Biochemist: How does a nanobody grip a surface where oily methionines and phenylalanines lie among charged glutamates and polar loops? That is the problem at this site on a putative zinc ribbon domain-containing protein.

The target sequence is: MEEKYCQSCAMPMGDTDEMYGSNLDGTKNEDYCKYCYMEGTFTSDISMEKMIEVCVPHMVSANSAMNEDEARKMMKEFFPTLKRWKIG

The starting nanobody is: EVQLVESGGGLVQPGRSLTLSCAASGFTISRVLMGWYRQAPGKQRELVAAIRLSIEKYADSVKGRFTISRDNAKNSIYLQMNSLRPEDTALYYCAAGFKFYMYEYDYWGQGTQVTVSS

Modelled complex:
């Protein structure tokens, strides 16, 4: 089973509504986490490249054998497949 | 249902090669953390190789001899094992992990036996 994760930053959102963002009408947004998307809009207007730089330390801190260059390379390949960053 | 089915194990002489295969079903492997682990009798299961997107990682004991690869069209990963040694004898497992930020595996295959002996 695929794990549900934020289509902006790839952070897991889990089984409860606690981590999910919100639509303009206040309902749960199924695609984005609360840190990326609130009240129908993205909380920050940043580039994918900047988002990757924000997220790299999280992957490095979670995995002792992972360095920043590897994390960045992996995110540059993964993030373009996420809904926020897709072309089209 | 997620399933991982390993194949290609067998009895081989030292110095020879084997290729292991792992066919995945119930998910598309293209962006998933996939790994090969092995467990010899009386020892703990250990990482052999992992692949996610273009990033490959290897245990020091197999670097230069083993190569992990992925074929997205066949939804399969492979382990090319060259210059096999008796200490490579083990039950080899395929594993899949769905957590993007963690090298953590959620599903495991049943394993395929590799025995390297004269």
């Amino acid at each position: 089973m695929e794990e549900k994760y934020c289509q902006s930053c790839a952070m897991p959102m889990g089984d409860t509504d606690e981590m999910y963002g919100s639509n303009l009408d206040g309902t749960k947004n199924e695609d984005y986490c609360k840190y990326c998307y609130m009240e129908g809009t993205f909380t920050s207007d940043i580039s994918m490249e900047k988002m990757i730089e924000v997220c790299v330390p999280h992957m490095v801190s979670a995995n002792s054998a992972m360095n920043e260059d590897e994390a960045r390379k992996m995110m540059k390949e993964f993030f373009p497949t996420l809904k926020r960053w897709k072309i089209g | 249902e997620v399933q991982l089915v390993e194949s290609g194990g067998g009895l081989v002489q030292p110095g020879r090669s084997l290729t292991l295969s792992c066919a995945a079903s119930g998910f598309t492997i293209s962006r998933v953390l996939m790994g090969w682990y092995r467990q010899a009798p009386g020892k703990q299961r250990e990482l052999v190789a992992a692949i996610r997107l273009s990033i490959e990682k290897y245990a020091d004991s197999v670097k230069g001899r083993f190569t992990i690869s992925r074929d997205n069209a066949k939804n399969s990963i492979y382990l090319q094992m060259n210059s096999l040694r008796p200490e490579d004898t083990a039950l080899y497992y395929c594993a899949a992990g769905f957590k993007f930020y963690m090298y953590e595996y959620d599903y495991w295959g049943q394993g395929t036996q590799v025995t390297v002996s004269s």

Structural biologist: It has to cover the nonpolar surface while giving polar groups partners in place of water. In the starting model, CDR2 lies along the target helix bearing Glu70, Met74 and Glu77, CDR1 reaches target Phe78, and CDR3 meets both helices and loops. Every structure and binding verdict here comes from computation, not experiment. Numbering is sequential along each chain, with no antibody scheme.

Biochemist: With the start as the parent sequence, is the Lys57→Tyr variant a stronger or weaker binder?

Structural biologist: Weaker, by prediction. In CDR2, Lys57 forms a salt bridge with target Glu70 and a hydrogen bond to the backbone of target Ala65. The variant has no reliable pose, but a neutral tyrosine cannot supply that charge pairing, which probably contributes to the loss.

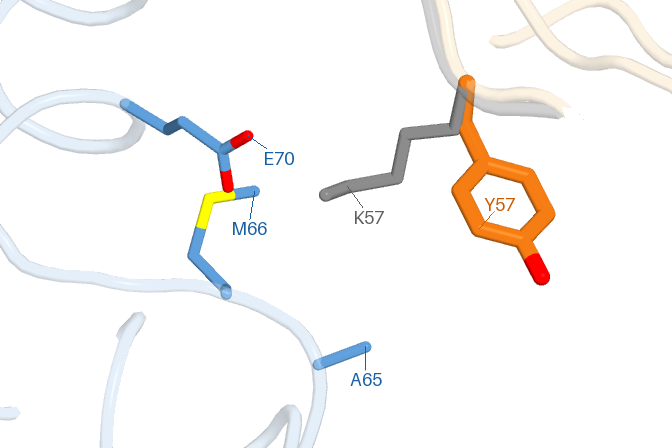
Lys57→Tyr is overlaid on the parent pose near target Ala65, Met66 and Glu70, with the old side chain gray, the new one orange and the target blue. Here and below, any dashes link polar atoms that lie close in one sampled model; the discussion ignores those that don't recur across predictions.

Biochemist: Give a verdict on Arg52→Asp with Tyr107→Arg: tighter, looser or the same?

Structural biologist: Looser, as modelled. Arg52 in CDR2 rests against target Met74, and Tyr107 in CDR3 hydrogen-bonds to the backbone of target Met1. Aspartate shortens the first side chain and reverses its charge, while arginine replaces an aromatic ring. The resulting placement is uncertain, and either edit could be responsible.

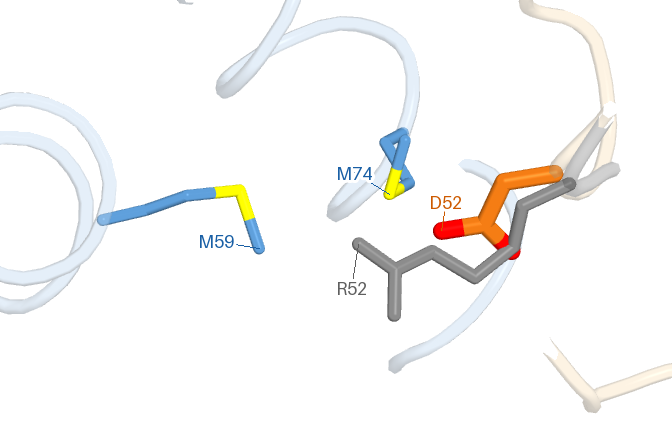
Arg52→Asp is overlaid on the parent pose beside target Met59 and Met74.

Biochemist: What's the binding verdict on Met102→Thr?

Structural biologist: Favorable: stronger predicted binding, so this becomes the parent sequence. The CDR3 methionine only grazes target Ala62 and Asn63, and threonine just brushes Asn63. Elsewhere, binder Leu53, Ile55 and Tyr103 gain packing against target Met74, Glu70 and Asn63, respectively, while binder Phe98 leaves target Glu2. The smaller, branched residue may help indirectly, by changing how the loop settles.

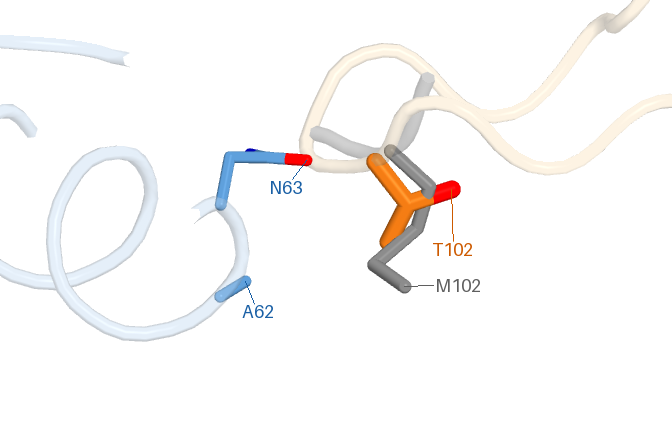
Met102→Thr is shown beside target Ala62 and Asn63.

Biochemist: Is complex formation favored or disfavored by Lys99→Asn?

Structural biologist: Favored in the prediction, and the edit is carried forward. Lys99 in CDR3 has no consistent partner, whereas asparagine lies against target Pro12. A short, neutral side chain may fit better beside that ring. Some contacts elsewhere disappear, including that of binder Leu53 with target Phe78, so the explanation is partial.

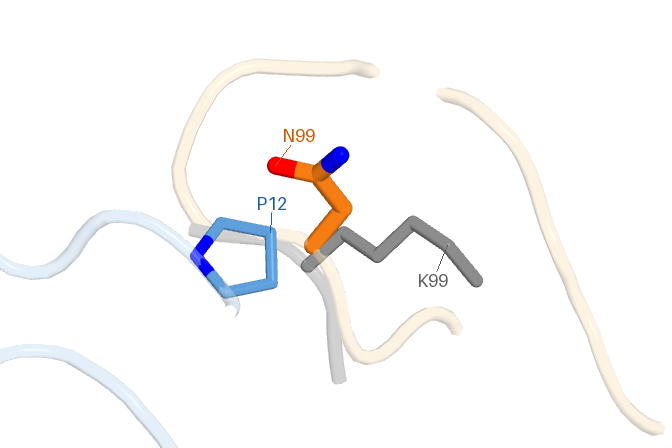
Lys99→Asn is shown next to target Pro12.

Biochemist: After Tyr101→Phe and Thr102→Leu, does the binder attach better?

Structural biologist: No, it is predicted to attach far less well, with no dependable pose. Tyr101 in CDR3 sits among target Ala10, Met11, Met59 and Met75 and hydrogen-bonds to the backbone of target Cys9. Phenylalanine lacks the hydroxyl for that bond, a plausible cost. However, leucine also adds bulk near target Asn63, and the effects cannot be separated.

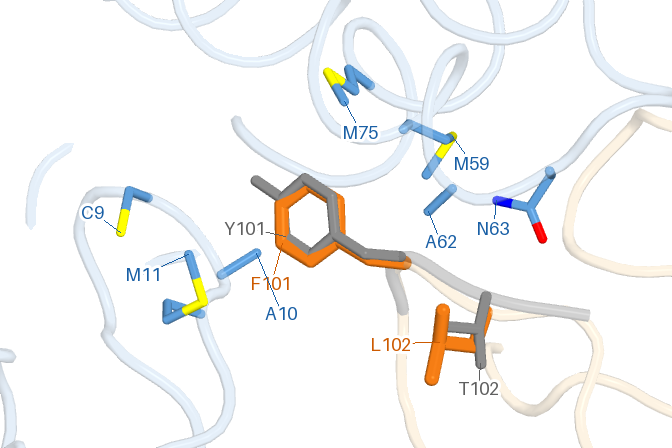
Tyr101→Phe and Thr102→Leu are shown with target Cys9, Met11, Met59, Asn63 and Met75.

Biochemist: Would you label Lys57→Ala with Tyr101→Leu a gain, a loss or neutral?

Structural biologist: A large predicted loss. Alanine cannot form the salt bridge to target Glu70, and leucine has neither the ring that lies among the target methionines nor the hydroxyl that reaches target Cys9. Both edits could hurt, though no trustworthy model of the complex emerges to show how.

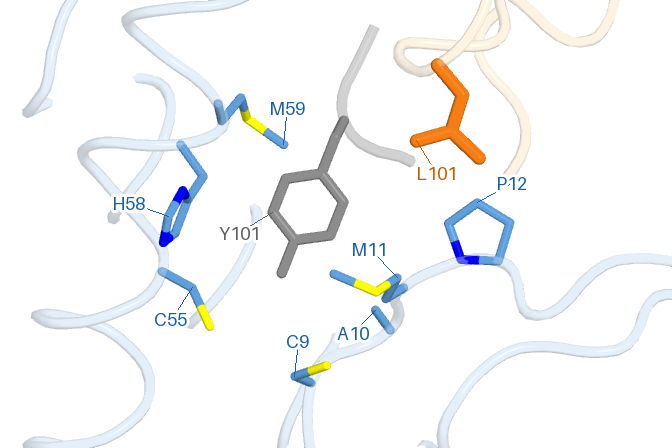
Tyr101→Leu is overlaid on the parent pose near target Cys9, Ala10, Met11, Cys55, His58 and Met59.

Biochemist: Is Lys57→Pro stronger or weaker than the parent sequence?

Structural biologist: Much weaker, by computation, and its position on the target is unresolved. Like tyrosine, proline lacks the amino group that engages target Glu70 and Ala65. It also restricts the binder's backbone and removes an amide hydrogen, so it may distort this end of CDR2.

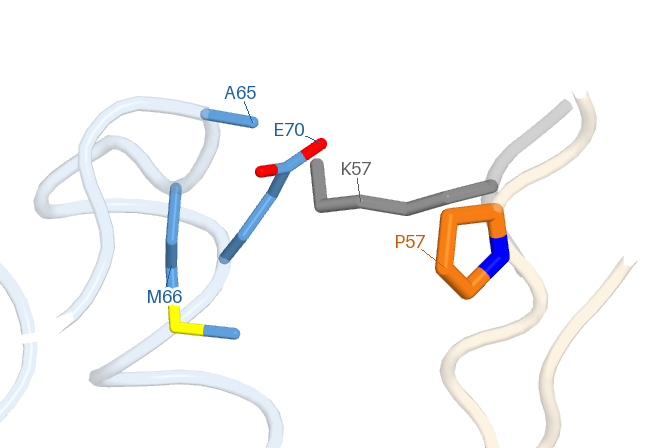
Lys57→Pro is shown with target Ala65, Met66 and Glu70.

Biochemist: Does Ser54→His make binding tighter, looser or the same?

Structural biologist: Far looser, the prediction says. Ser54 in CDR2 hydrogen-bonds to target Glu77 through both its backbone and its side chain. Histidine can donate hydrogen bonds too, but its ring is probably too large for that close arrangement. Without a credible pose, this remains an inference.

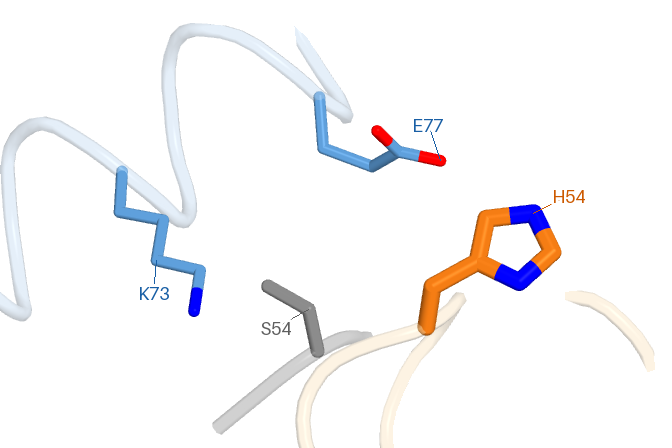
Ser54→His is shown beside target Lys73 and Glu77.

Biochemist: And the verdict on Ser54→Phe?

Structural biologist: Unfavorable: much weaker expected binding. Phenylalanine would put a bulky, nonpolar ring where the serine hydroxyl meets target Glu77, likely depriving the carboxylate of a partner. Again, the new contacts cannot be assigned with confidence.

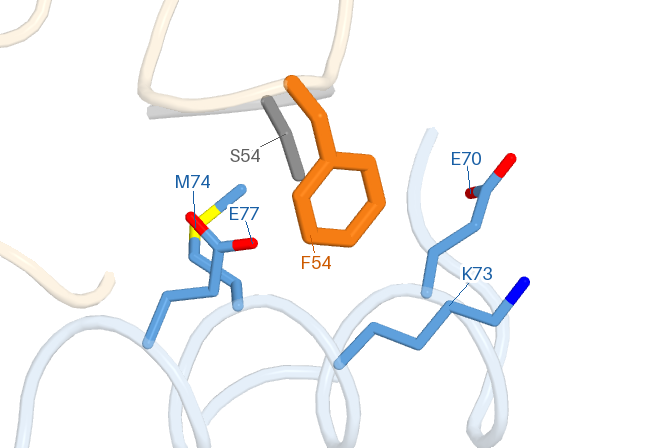
Ser54→Phe is shown with target Glu70, Lys73, Met74 and Glu77.

Biochemist: Do Gly26→Ala and Arg31→Asn together favor or disfavor the complex?

Structural biologist: They favor it in the models, and both join the parent sequence. In CDR1, position 26 skims target Met1 before and after, and position 31 stays against target Phe78. Binder Leu53 also regains its contact with that phenylalanine. Alanine may stiffen the loop and asparagine has less flexibility to lose than arginine, but neither can be credited alone.

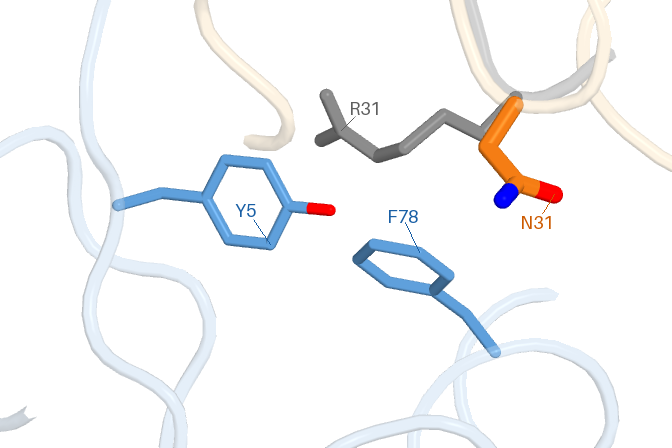
Arg31→Asn is shown near target Tyr5 and Phe78.

Biochemist: Does the binder attach better after Asn31→Tyr?

Structural biologist: No, it is expected to attach less well. Tyrosine keeps the contact with target Phe78 and adds target Thr81, while binder Leu53 slips off Phe78. The ring may disturb neighboring packing, although an earlier variant improves despite losing that same leucine contact, so the contacts do not settle the cause.

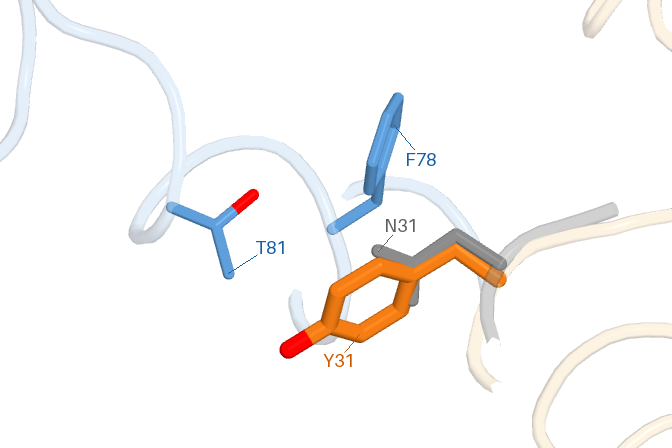
Asn31→Tyr is shown with target Phe78 and Thr81.

Biochemist: Is Tyr103→Met a gain, a loss or neutral?

Structural biologist: A computed loss. Tyr103 in CDR3 lies against target Asn63 and Met66, and its backbone hydrogen-bonds to that asparagine. Methionine retains only the packing with Asn63, and binder Leu53 again leaves target Phe78. Losing a backbone bond through a side-chain edit suggests that the loop shifts.

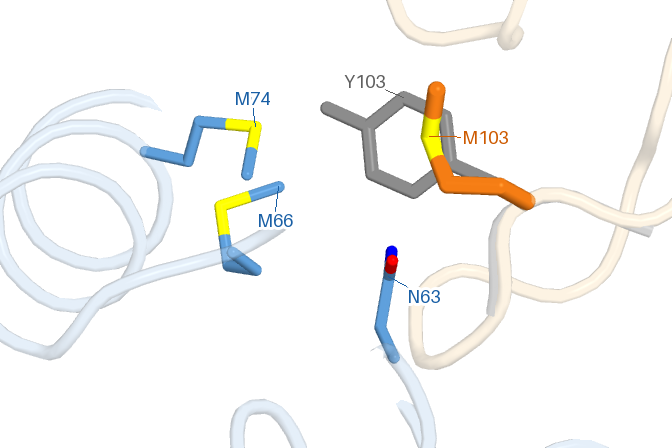
Tyr103→Met is shown with target Asn63, Met66 and Met74.

Biochemist: Is the variant with Phe98→Arg and Tyr103→Asp stronger or weaker?

Structural biologist: Stronger, as predicted, and it becomes the parent sequence. In CDR3, Phe98 by now leans on target Glu3, and arginine turns that contact into a salt bridge. Asp103 gives up target Met66 and the backbone bond to target Asn63, but stays against Asn63 and hydrogen-bonds to the backbone of target Ser64.

Binder Asn31 also gains a hydrogen bond to target Tyr5, and binder Arg52 reaches target Met59 and Asn63, while binder Phe100 and Tyr101 shed some packing. Better polar pairing plausibly outweighs those losses, but each edit's share is unknown.

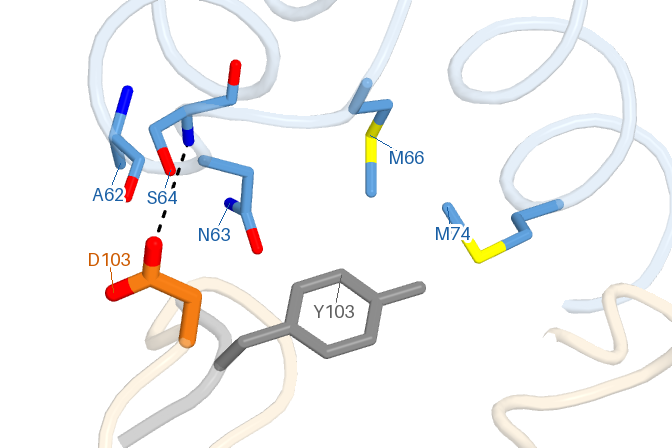
Tyr103→Asp is shown near target Ala62, Asn63, Ser64 and Met66.

Biochemist: Tighter, looser or the same with Ser54→Asp?

Structural biologist: Far looser in the prediction. The backbone hydrogen bond to target Glu77 survives, but the serine hydroxyl's bond is gone, and a negative charge now presses against the glutamate. Repulsion is a likely cost. Taken with histidine and phenylalanine, this suggests the position needs a small, neutral hydrogen-bond donor.

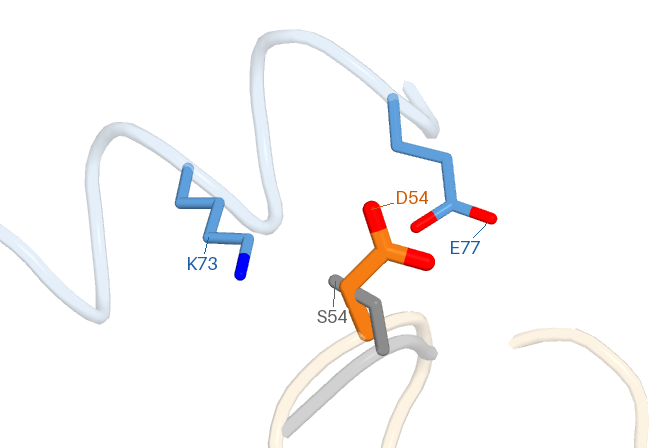
Ser54→Asp is shown beside target Lys73 and Glu77.

Biochemist: What's the verdict on Phe100→Val?

Structural biologist: Unfavorable: much weaker modelled binding, with no well-defined pose. Phe100 in CDR3 nestles among target Met59, Met74, Met75 and Phe78. Flexible, polarizable methionines fit well around an aromatic ring, and valine is probably too short to fill that space despite being hydrophobic.

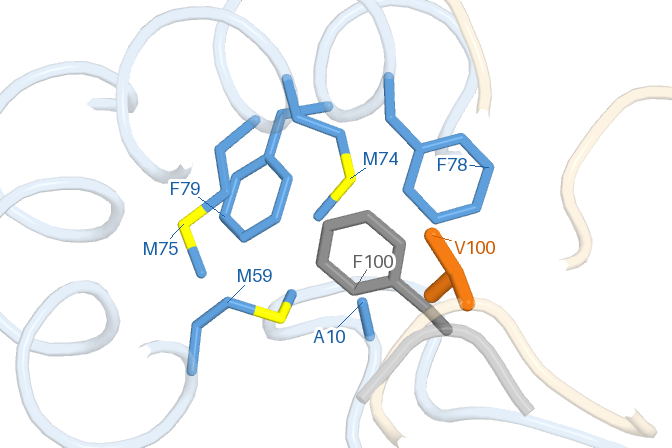
Phe100→Val is shown among target Met59, Met74, Met75 and Phe78.

Biochemist: Is the complex favored or disfavored by Phe100→Leu with Tyr101→Trp?

Structural biologist: Disfavored, by prediction. Leucine keeps target Met74 and Phe78 and picks up Tyr5, but loses Met59 and Met75. Tryptophan still packs broadly, with its side-chain hydrogen bond going to the backbone of target Ala10 instead of Cys9. Binder Arg52 also loses target Met59 and Asn63. The pair seems to rearrange the interface into a poorer fit, though neither edit is isolated.

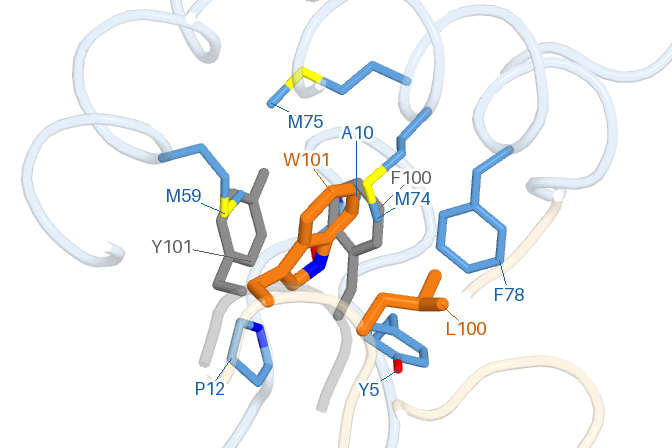
Phe100→Leu and Tyr101→Trp are shown with target Tyr5, Ala10, Met59, Met74, Met75 and Phe78.

Biochemist: After Arg52→Leu, does the binder attach better?

Structural biologist: No, its computed attachment is far poorer, and its placement is unclear. Binder Arg52 lies along target Met59 and Met74 while hydrogen-bonding to target Asn63. Leucine offers hydrocarbon without the reach or the polar tip, so this position probably depends on more than hydrophobicity.

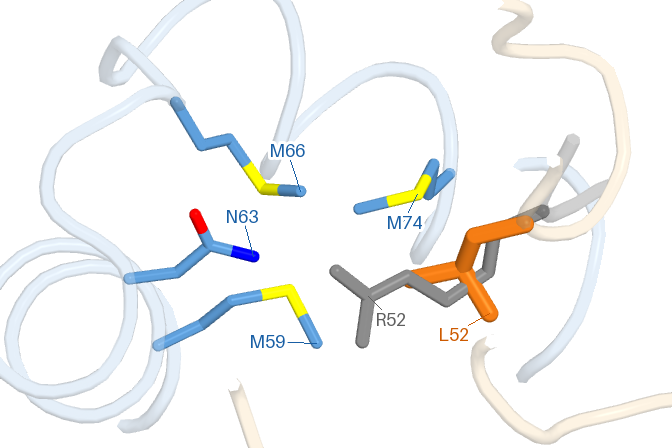
Arg52→Leu is shown with target Met59, Asn63, Met66 and Met74.

Biochemist: Which variant ranks best overall?

Structural biologist: The one carrying Gly26→Ala, Arg31→Asn, Phe98→Arg, Lys99→Asn, Met102→Thr and Tyr103→Asp. It is predicted to bind far better than the start, with a confidently modelled interface.

Its sequence is: EVQLVESGGGLVQPGRSLTLSCAASAFTISNVLMGWYRQAPGKQRELVAAIRLSIEKYADSVKGRFTISRDNAKNSIYLQMNSLRPEDTALYYCAAGRNFYTDEYDYWGQGTQVTVSS

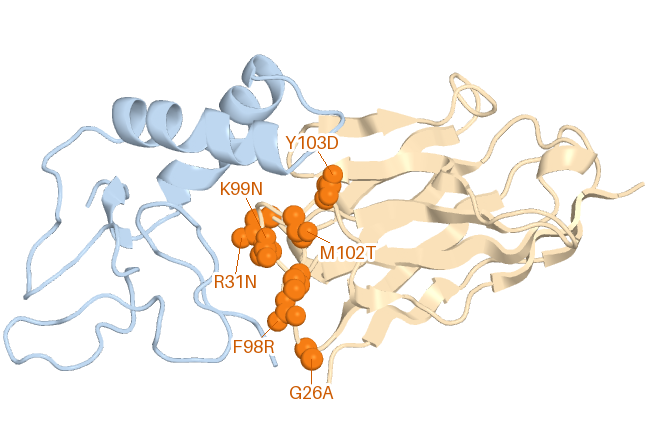
The whole final complex has the target in pale blue, the binder in pale orange and the side chains that differ from the start as orange spheres.

Biochemist: So what does this target want from a binder?

Structural biologist: The predictions favor an aromatic center surrounded by well-matched polar groups. Binder Phe100 and Tyr101 fill the methionine-rich patch, with the tyrosine hydroxyl reaching the backbone of target Cys9. In CDR2, they favor a long arginine at 52 that both packs and hydrogen-bonds, a small serine at 54 for target Glu77, and a positive lysine at 57 for target Glu70.

Around that center, they favor compact polar residues at binder positions 99 and 102. Ala26 with Asn31 is supported only as a pair, as is Arg98, facing target Glu3, with Asp103, facing target Ser64. They argue against bulk or negative charge at binder position 54, removing the positive side chains at 52 and 57, tyrosine at 31, methionine at 103, and shrinking the ring at 100. Every variant replacing binder Tyr101 also ranks lower, though always alongside another edit.